# Fitting a Minibinder to an Acyl Dehydratase, Mutant by Mutant

The target is an acyl dehydratase from Actinomycetes. Its chosen site poses a mixed chemical problem: a strand offers backbone groups for pairing, a greasy patch of methionine, alanine and phenylalanine lies beside it, and charged residues are scattered around both. A binder must cover the grease without leaving charges badly matched.

Target sequence: MTLDTQTYAVTRADLVAYAEASGDHNPIHQDEDVARSVGLPGVIAHGMYTMALAARAVATWFPGAEVVSLGCKFTSPVVVPAEGAVDVVVAGEVKSSEDGLTTVALTVTSAGQKVLGMPKAVVRADG

Starting binder, 65 residues: RVLDIVEINARIDDDDDDDDGGRGVVVTLKFRNARELDPIELFALINRALAPKKKRFREEGALFF

The two are predicted to dock like this:
Amino acid sequence: MTLDTQTYAVTRADLVAYAEASGDHNPIHQDEDVARSVGLPGVIAHGMYTMALAARAVATWFPGAEVVSLGCKFTSPVVVPAEGAVDVVVAGEVKSSEDGLTTVALTVTSAGQKVLGMPKAVVRADG
Amino acid sequence: RVLDIVEINARIDDDDDDDDGGRGVVVTLKFRNARELDPIELFALINRALAPKKKRFREEGALFF
């Protein structure tokens, strides 16, 4: 079962706000010169922010359900432009739904590239 | 506010083949029972809990985490 694809716009301001909320002020998330100096193509989103967007998609698809687990590998960055936004696109496919547990295979992309490796969620039906 | 989180596992996957860009951080989260936090707020707390590992992994070259 294919779920309705979710698209999230991400801006530099979103990363500033997330840095404040998370306490993760690494300059690769705000300073383009620093990001490029360590070999990045520009400022990148926190990997955990991208994973949080995947979690938001799951909550949208399964309102009221309990998320039991979420896992992924951080494989490529979400590059966030100085002006405007970049999209993070979260697609989902239900792989199984048994014994009150639903397993969802995710596909998370930005600028046409997968940014999370084998992202997967397990949700429990709201009891 | 990590009481709803049963497990936070974060490790570097030092896979030498070219699959998925080789080396990368794998995160597995397991949750127990009801909370009302927005996912962004919840993950900000998880990010904060992982700060020592993030510092260490970044010193090892894992920047995408």

In the starting model, binder strand residues Val25 to Phe31 pair with target strand residues Val68 to Phe74. A binder helix beginning near Pro39 lies over target Tyr18, Met48, Met51 and Ala52, and the binder's tail reaches target Phe74. Nobody has tested binding in the laboratory: the structures and the effects described here were all computed by a structure prediction model.

## 1. Asp13Glu/Val25Ile/Asp38Leu/Ile40Glu

Binder Asp13 formed a salt bridge with target Lys73, and Asp38 formed one with target Arg56. Val25 paired with and packed against target Phe74, while helix residue Ile40 nestled among target Tyr18, Tyr49, Ala52 and Arg56.

The predicted effect was negative, so the starting design remained the best design so far. Ile25 kept its contacts, but Glu13 only grazed Lys73, and Leu38 and Glu40 held nothing steadily. Lost salt bridges and a charge replacing a greasy side chain probably hurt, in proportions this mutant cannot reveal.

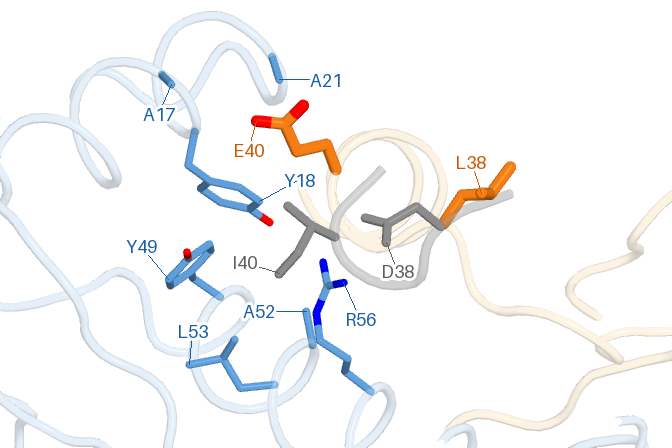
Ile40Glu and Asp38Leu near target Tyr18, Tyr49, Ala52 and Arg56, with the old side chains gray, the new ones orange and the target residues blue. The close-ups each come from a single predicted structure, whose polar contacts are dashed; the text counts only contacts that most of the models share.

## 2. Asp13Glu/Asp19Tyr/Lys30Gly/Phe31Ile

Asp13 again started with its Lys73 salt bridge. Loop residue Asp19 had no steady contact, and Lys30 brushed target Val68 and Ser69. Phe31, on the binder's strand, packed against target Val67 and paired with Val68 through its backbone.

The predicted effect was neutral, and the mutant was not carried forward. Tyr19 reached target Met118, whereas Glu13 loosened its hold and Ile31 kept only the backbone pairing. Gains and losses may have cancelled out.

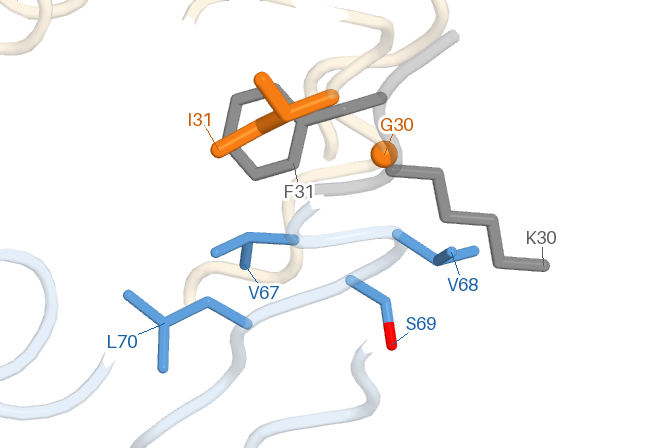
Phe31Ile and Lys30Gly beside target Val67, Val68, Ser69 and Leu70.

## 3. Ile40Val/Ala44Leu/Phe64Met

Ile40 and Ala44 sit on the helix, both against target Tyr18; Ala44 also met Ala21 and Ser22. Phe64, in the tail, covered target Leu40, Phe74, Thr75, Ser76 and Pro77.

This trio had a negative predicted effect and was set aside. Leu44 kept its neighbors, but Val40 touched only Tyr49, and Met64 let go of Leu40 and Phe74. Binder Asn47 also lost hydrogen bonds to target Tyr18 and Asp24. Reduced greasy cover is one likely cause.

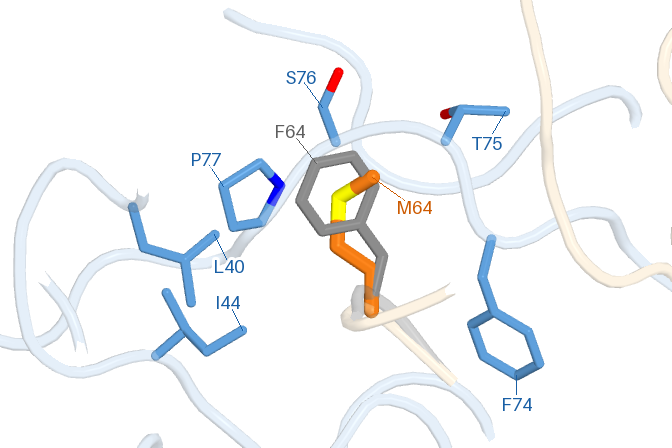
Phe64Met beside target Leu40, Phe74, Thr75, Ser76 and Pro77.

## 4. Ala34Leu

Ala34 lies in the loop between the binder's strand and helix, and had no steady target contact.

The predicted effect was positive, making this the best design so far. Leu34 packed against target Val67 and paired with its backbone, and the neighboring Arg35 side chain gained a hydrogen bond to the backbone of target Gly64. Some contacts elsewhere were lost, including Phe31 on Val67. A larger greasy side chain probably suits this spot.

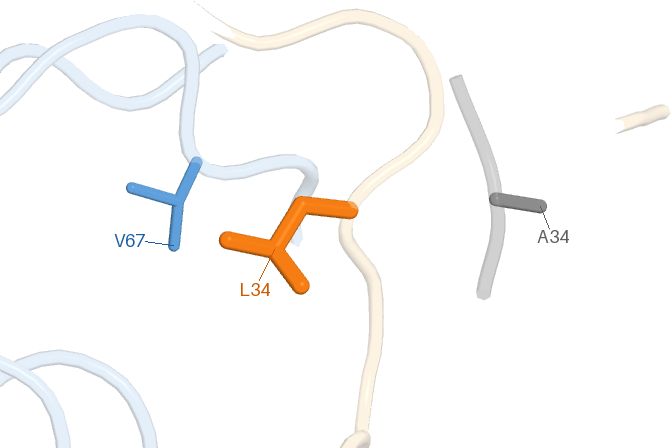
Ala34Leu beside target Val67, with the old binder laid onto the new pose.

## 5. Glu41Leu/Phe43Met/Ala44Ser/Ile46Gln

All four positions are on the helix. Glu41 touched nothing steadily. Phe43 filled the space among target Met48, Met51, Ala52, Ala55 and Leu70, its backbone bonding to Tyr18. Ala44 met Tyr18, Ala21 and Ser22, and Ile46 packed against Met48.

The predicted effect was strongly negative, and the Leu34 design stayed in place. Met43 lost Ala55 and Leu70, and Gln46 merely skimmed Met48, while Ser44 kept its contacts. A polar side chain facing methionine is a plausible cost, though the four edits cannot be separated.

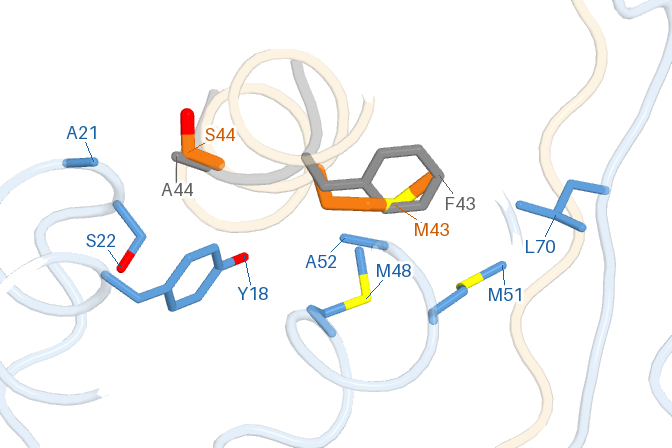
Phe43Met and Ala44Ser near target Tyr18, Ala21, Met48, Met51 and Leu70.

## 6. Lys30Arg

Lys30, on the binder's strand, only grazed target Val68 and Ser69.

The predicted effect was negative, so Lys30 was retained. Arg30 kept the positive charge and the same light touch; the one listed loss was binder Glu36's contact with target Gly64. The contacts offer no convincing explanation.

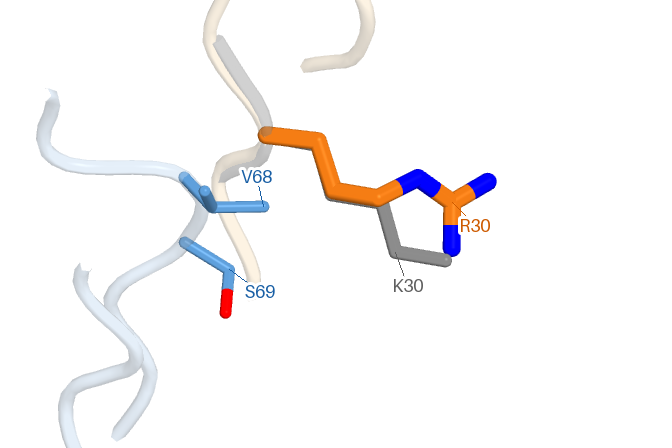
Lys30Arg beside target Val68 and Ser69.

## 7. Gly24Ser/Pro39Ala/Ala62Val

Gly24, just before the binder's strand, skimmed target Lys73 and Phe74. Pro39, at the start of the helix, packed against target Ala55 and Arg56. Ala62, in the tail, had no steady contact.

The predicted effect was positive, and all three edits were carried forward. Ser24 settled against Lys73, Ala39 added Ala52 to its contacts, and Val62 still touched nothing. Elsewhere, binder Val27 and Leu50 gained Met48. That added greasy contact may have helped, but no single edit can claim the gain.

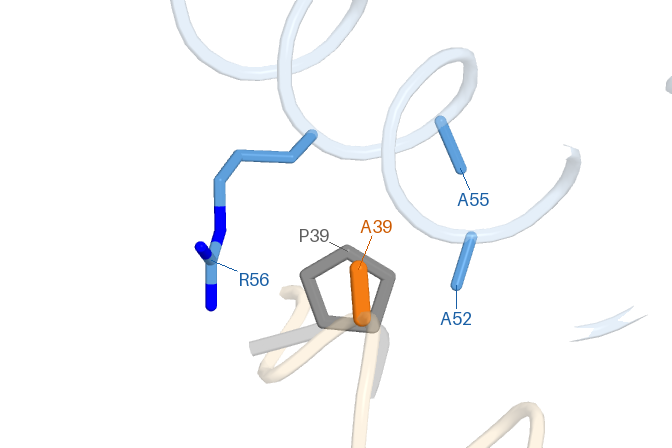
Pro39Ala beside target Ala52, Ala55 and Arg56.

## 8. Asn33Asp/Asn47Asp/Leu63Gly

Loop residue Asn33 used its backbone to bond with target Glu66. Asn47, on the helix, hydrogen bonded to target Tyr18 and Asp24. Leu63, in the tail, packed against target Leu40.

The predicted effect was negative, and none of the edits was kept. Asp33 held its backbone bond but placed a negative charge near Glu66. Asp47 kept Tyr18 yet lost its bond to Asp24, another like charge. Gly63 gave up Leu40. Losing that greasy contact may have mattered, but the shares are unknown.

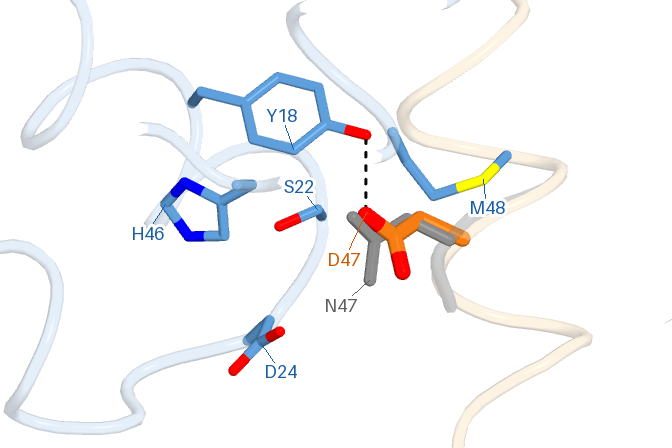
Asn47Asp near target Tyr18, Ser22, Asp24 and Met48.

## 9. Leu34Ile/Leu50Phe/Phe65Leu

Leu34 packed against and paired with target Val67. Leu50, on the helix, covered Met48. Phe65, at the binder's end, touched target Ile44, Phe74, Ser76 and Pro77.

The predicted effect was strongly negative; the best design so far was unchanged. Ile34 only grazed Val67 and Glu66, and Leu65 kept just Phe74 while adding a backbone pairing with Gly47. Phe50 still met Met48. Weaker greasy cover at the loop and tail is a reasonable suspicion.

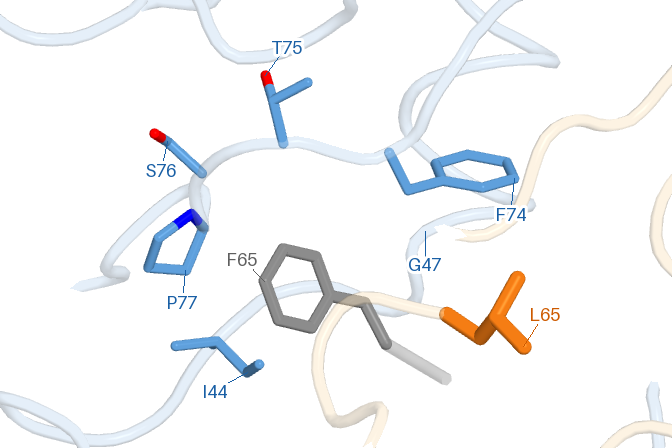
Phe65Leu near target Ile44, Gly47, Phe74, Ser76 and Pro77.

## 10. Arg48Lys

On the helix, Arg48's side chain hydrogen bonded to the backbone of target Ala21 and rested on Ser22.

The predicted effect was neutral, and Arg48 was retained. Lys48 kept Ser22 but not the hydrogen bond. Both side chains carry a positive charge, which may be why the swap made little difference.

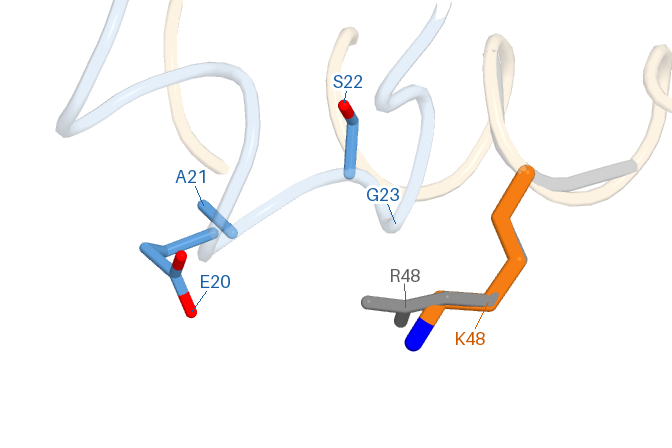
Arg48Lys beside target Glu20, Ala21, Ser22 and Gly23.

## 11. Leu34Val

This edit returned to the loop position where Leu34 both packed against and paired with target Val67.

The predicted effect was negative, and Leu34 stayed. Val34 preserved the backbone pairing but lost the side-chain packing, even as Phe31 regained Val67. The shorter side chain probably covers too little.

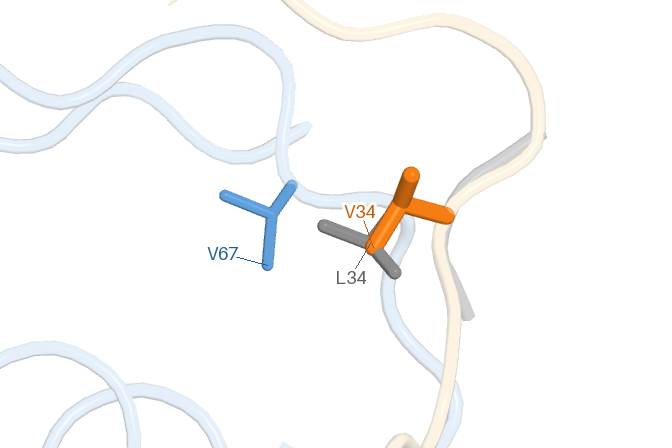
Leu34Val beside target Val67.

## 12. Leu37Val

Leu37, just ahead of the helix, packed against target Ala55 and Ala59.

The predicted effect was neutral, so the mutant was not adopted. Val37 made no steady contact, suggesting that Leu37's touch on these small alanines contributed little.

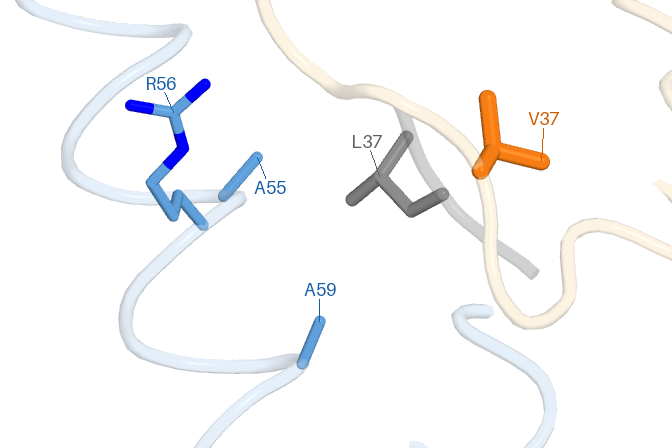
Leu37Val near target Ala55, Arg56 and Ala59.

## 13. Leu63Asp

Leu63, in the binder's tail, packed against target Leu40.

The predicted effect was negative, and Leu63 remained. Asp63 had no steady contact, and binder Val27 also slipped off Met48. A charged side chain is a poor substitute for a greasy one against leucine.

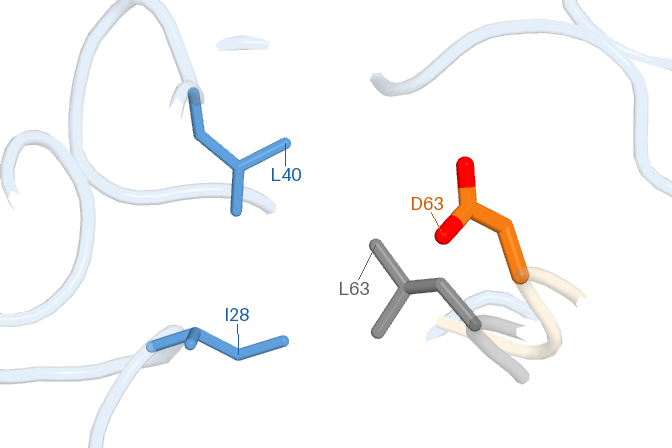
Leu63Asp near target Ile28 and Leu40.

## 14. Val25Met/Val26Gln/Phe43Leu/Ala44Asn

On the strand, Val25 paired with and packed against target Phe74, and Val26 lay on Lys73. On the helix, Phe43 filled the patch around Met48, Met51, Ala52, Ala55 and Leu70, and Ala44 met Tyr18, Ala21 and Ser22.

The predicted effect was strongly negative, and the mutant was dropped. The model could not place this binder with confidence, so there are no new contacts to interpret and no way to single out an edit.

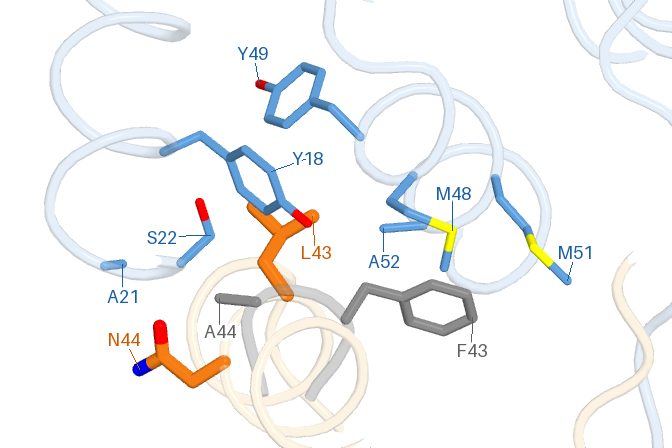
Phe43Leu and Ala44Asn near target Tyr18, Ala21, Met48, Met51 and Ala52.

## 15. Val25Asn/Ile40Val/Phe65Ile

Val25 again began paired with and packed against target Phe74. Ile40 touched Tyr18 and Tyr49, and Phe65 spanned Ile44, Phe74, Ser76 and Pro77.

The predicted effect was strongly negative, leaving the best design so far unchanged. Asn25 kept only its backbone pairing, and Ile65 kept Ile44 and paired with Gly47 but lost the rest. Val40 held both tyrosines. Both Val25 and Phe65 had covered Phe74, so its exposure may be part of the cost.

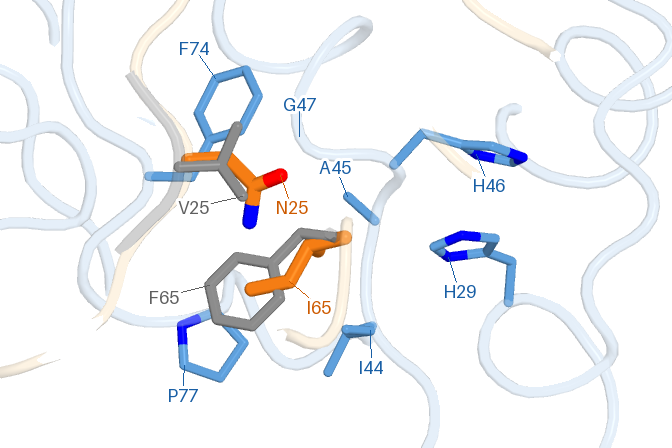
Phe65Ile and Val25Asn near target Ile44, Gly47, Phe74 and Pro77.

## 16. Asp13Ser/Leu29Gln/Arg35Ala

Asp13 held its salt bridge to target Lys73. Leu29, mid-strand, packed against Met51 and paired with Leu70. Arg35, in the loop, formed salt bridges with target Glu66 and Asp126.

The predicted effect was strongly negative, and all three edits were rejected. Ser13 barely met Lys73, Gln29 kept only its backbone pairing, and Ala35 touched nothing steadily. Losing opposite-charge partners probably contributed, alongside an unknown share from Leu29Gln.

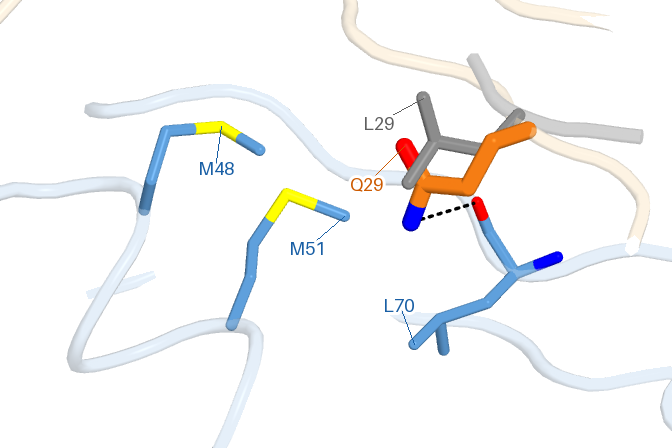
Leu29Gln near target Met48, Met51 and Leu70.

## 17. Glu36Asp/Leu37Phe/Asn47Asp/Phe65Met

Glu36 had no steady contact, and Leu37 packed against target Ala55 and Ala59. Asn47 bonded to Tyr18 and Asp24, while Phe65 touched Ile44, Phe74, Ser76 and Pro77.

The predicted effect was positive, and all four edits entered the best design so far. Phe37 reached Ala59 and Val67, and Met65 kept its old contacts while adding Thr75 and a backbone pairing with Gly47. Asp47 kept Tyr18 but sat near like-charged Asp24. Broader greasy contact may have outweighed that drawback; the edits were not tested separately.

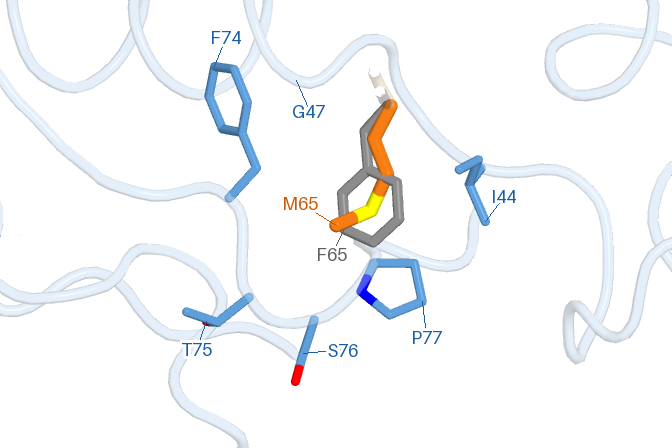
Phe65Met near target Ile44, Gly47, Phe74, Thr75 and Pro77.

## 18. Leu50Ala

Leu50, on the helix, packed against target Met48.

The predicted effect was negative, and Leu50 was retained. Ala50 had no steady contact, probably because its side chain is too small to cover the methionine.

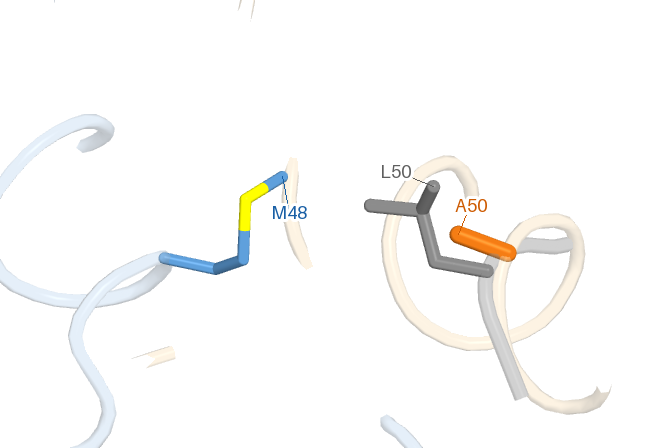
Leu50Ala beside target Met48.

## What this target wants from a binder

The overall best was the Glu36Asp/Leu37Phe/Asn47Asp/Phe65Met mutant, which also carries Ala34Leu and Gly24Ser/Pro39Ala/Ala62Val. Its predicted improvement over the starting design was large.

Final binder: RVLDIVEINARIDDDDDDDDGGRSVVVTLKFRNLRDFDAIELFALIDRALAPKKKRFREEGVLFM

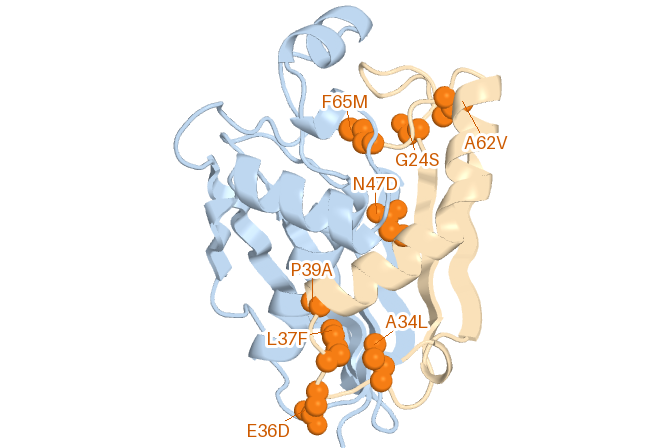
The whole final complex, with the target pale blue, the binder pale orange and the side chains that differ from the start shown as orange spheres.

The predictions favor a greasy binder core laid over a paired strand. Binder residues 25, 27, 29 and 31 pair with the target strand, and apolar side chains there also cover Met48, Met51, Phe74 and Val67. The clearest evidence comes from single edits: leucine is favored at 34 over alanine or valine, at 50 over alanine, and at 63 over aspartate. Lysine is favored over arginine at 30, for reasons the contacts do not show.

Other lessons are less certain because edits came together. Phe43 and Ile46 look worth keeping against the methionine patch, and Met65 came with a gain where leucine and isoleucine came with losses. Asp13 facing Lys73, and Arg35 facing Glu66 and Asp126, offer well-matched charges. Position 48 accepts arginine or lysine, and 37 tolerates valine.

What to avoid, on these predictions, is polar or shortened side chains over the greasy patch, and lost charge partners at its edges. Negative charge near Glu66 deserves caution; near Asp24 the evidence is mixed, since Asp47 appeared in both a losing and a winning combination.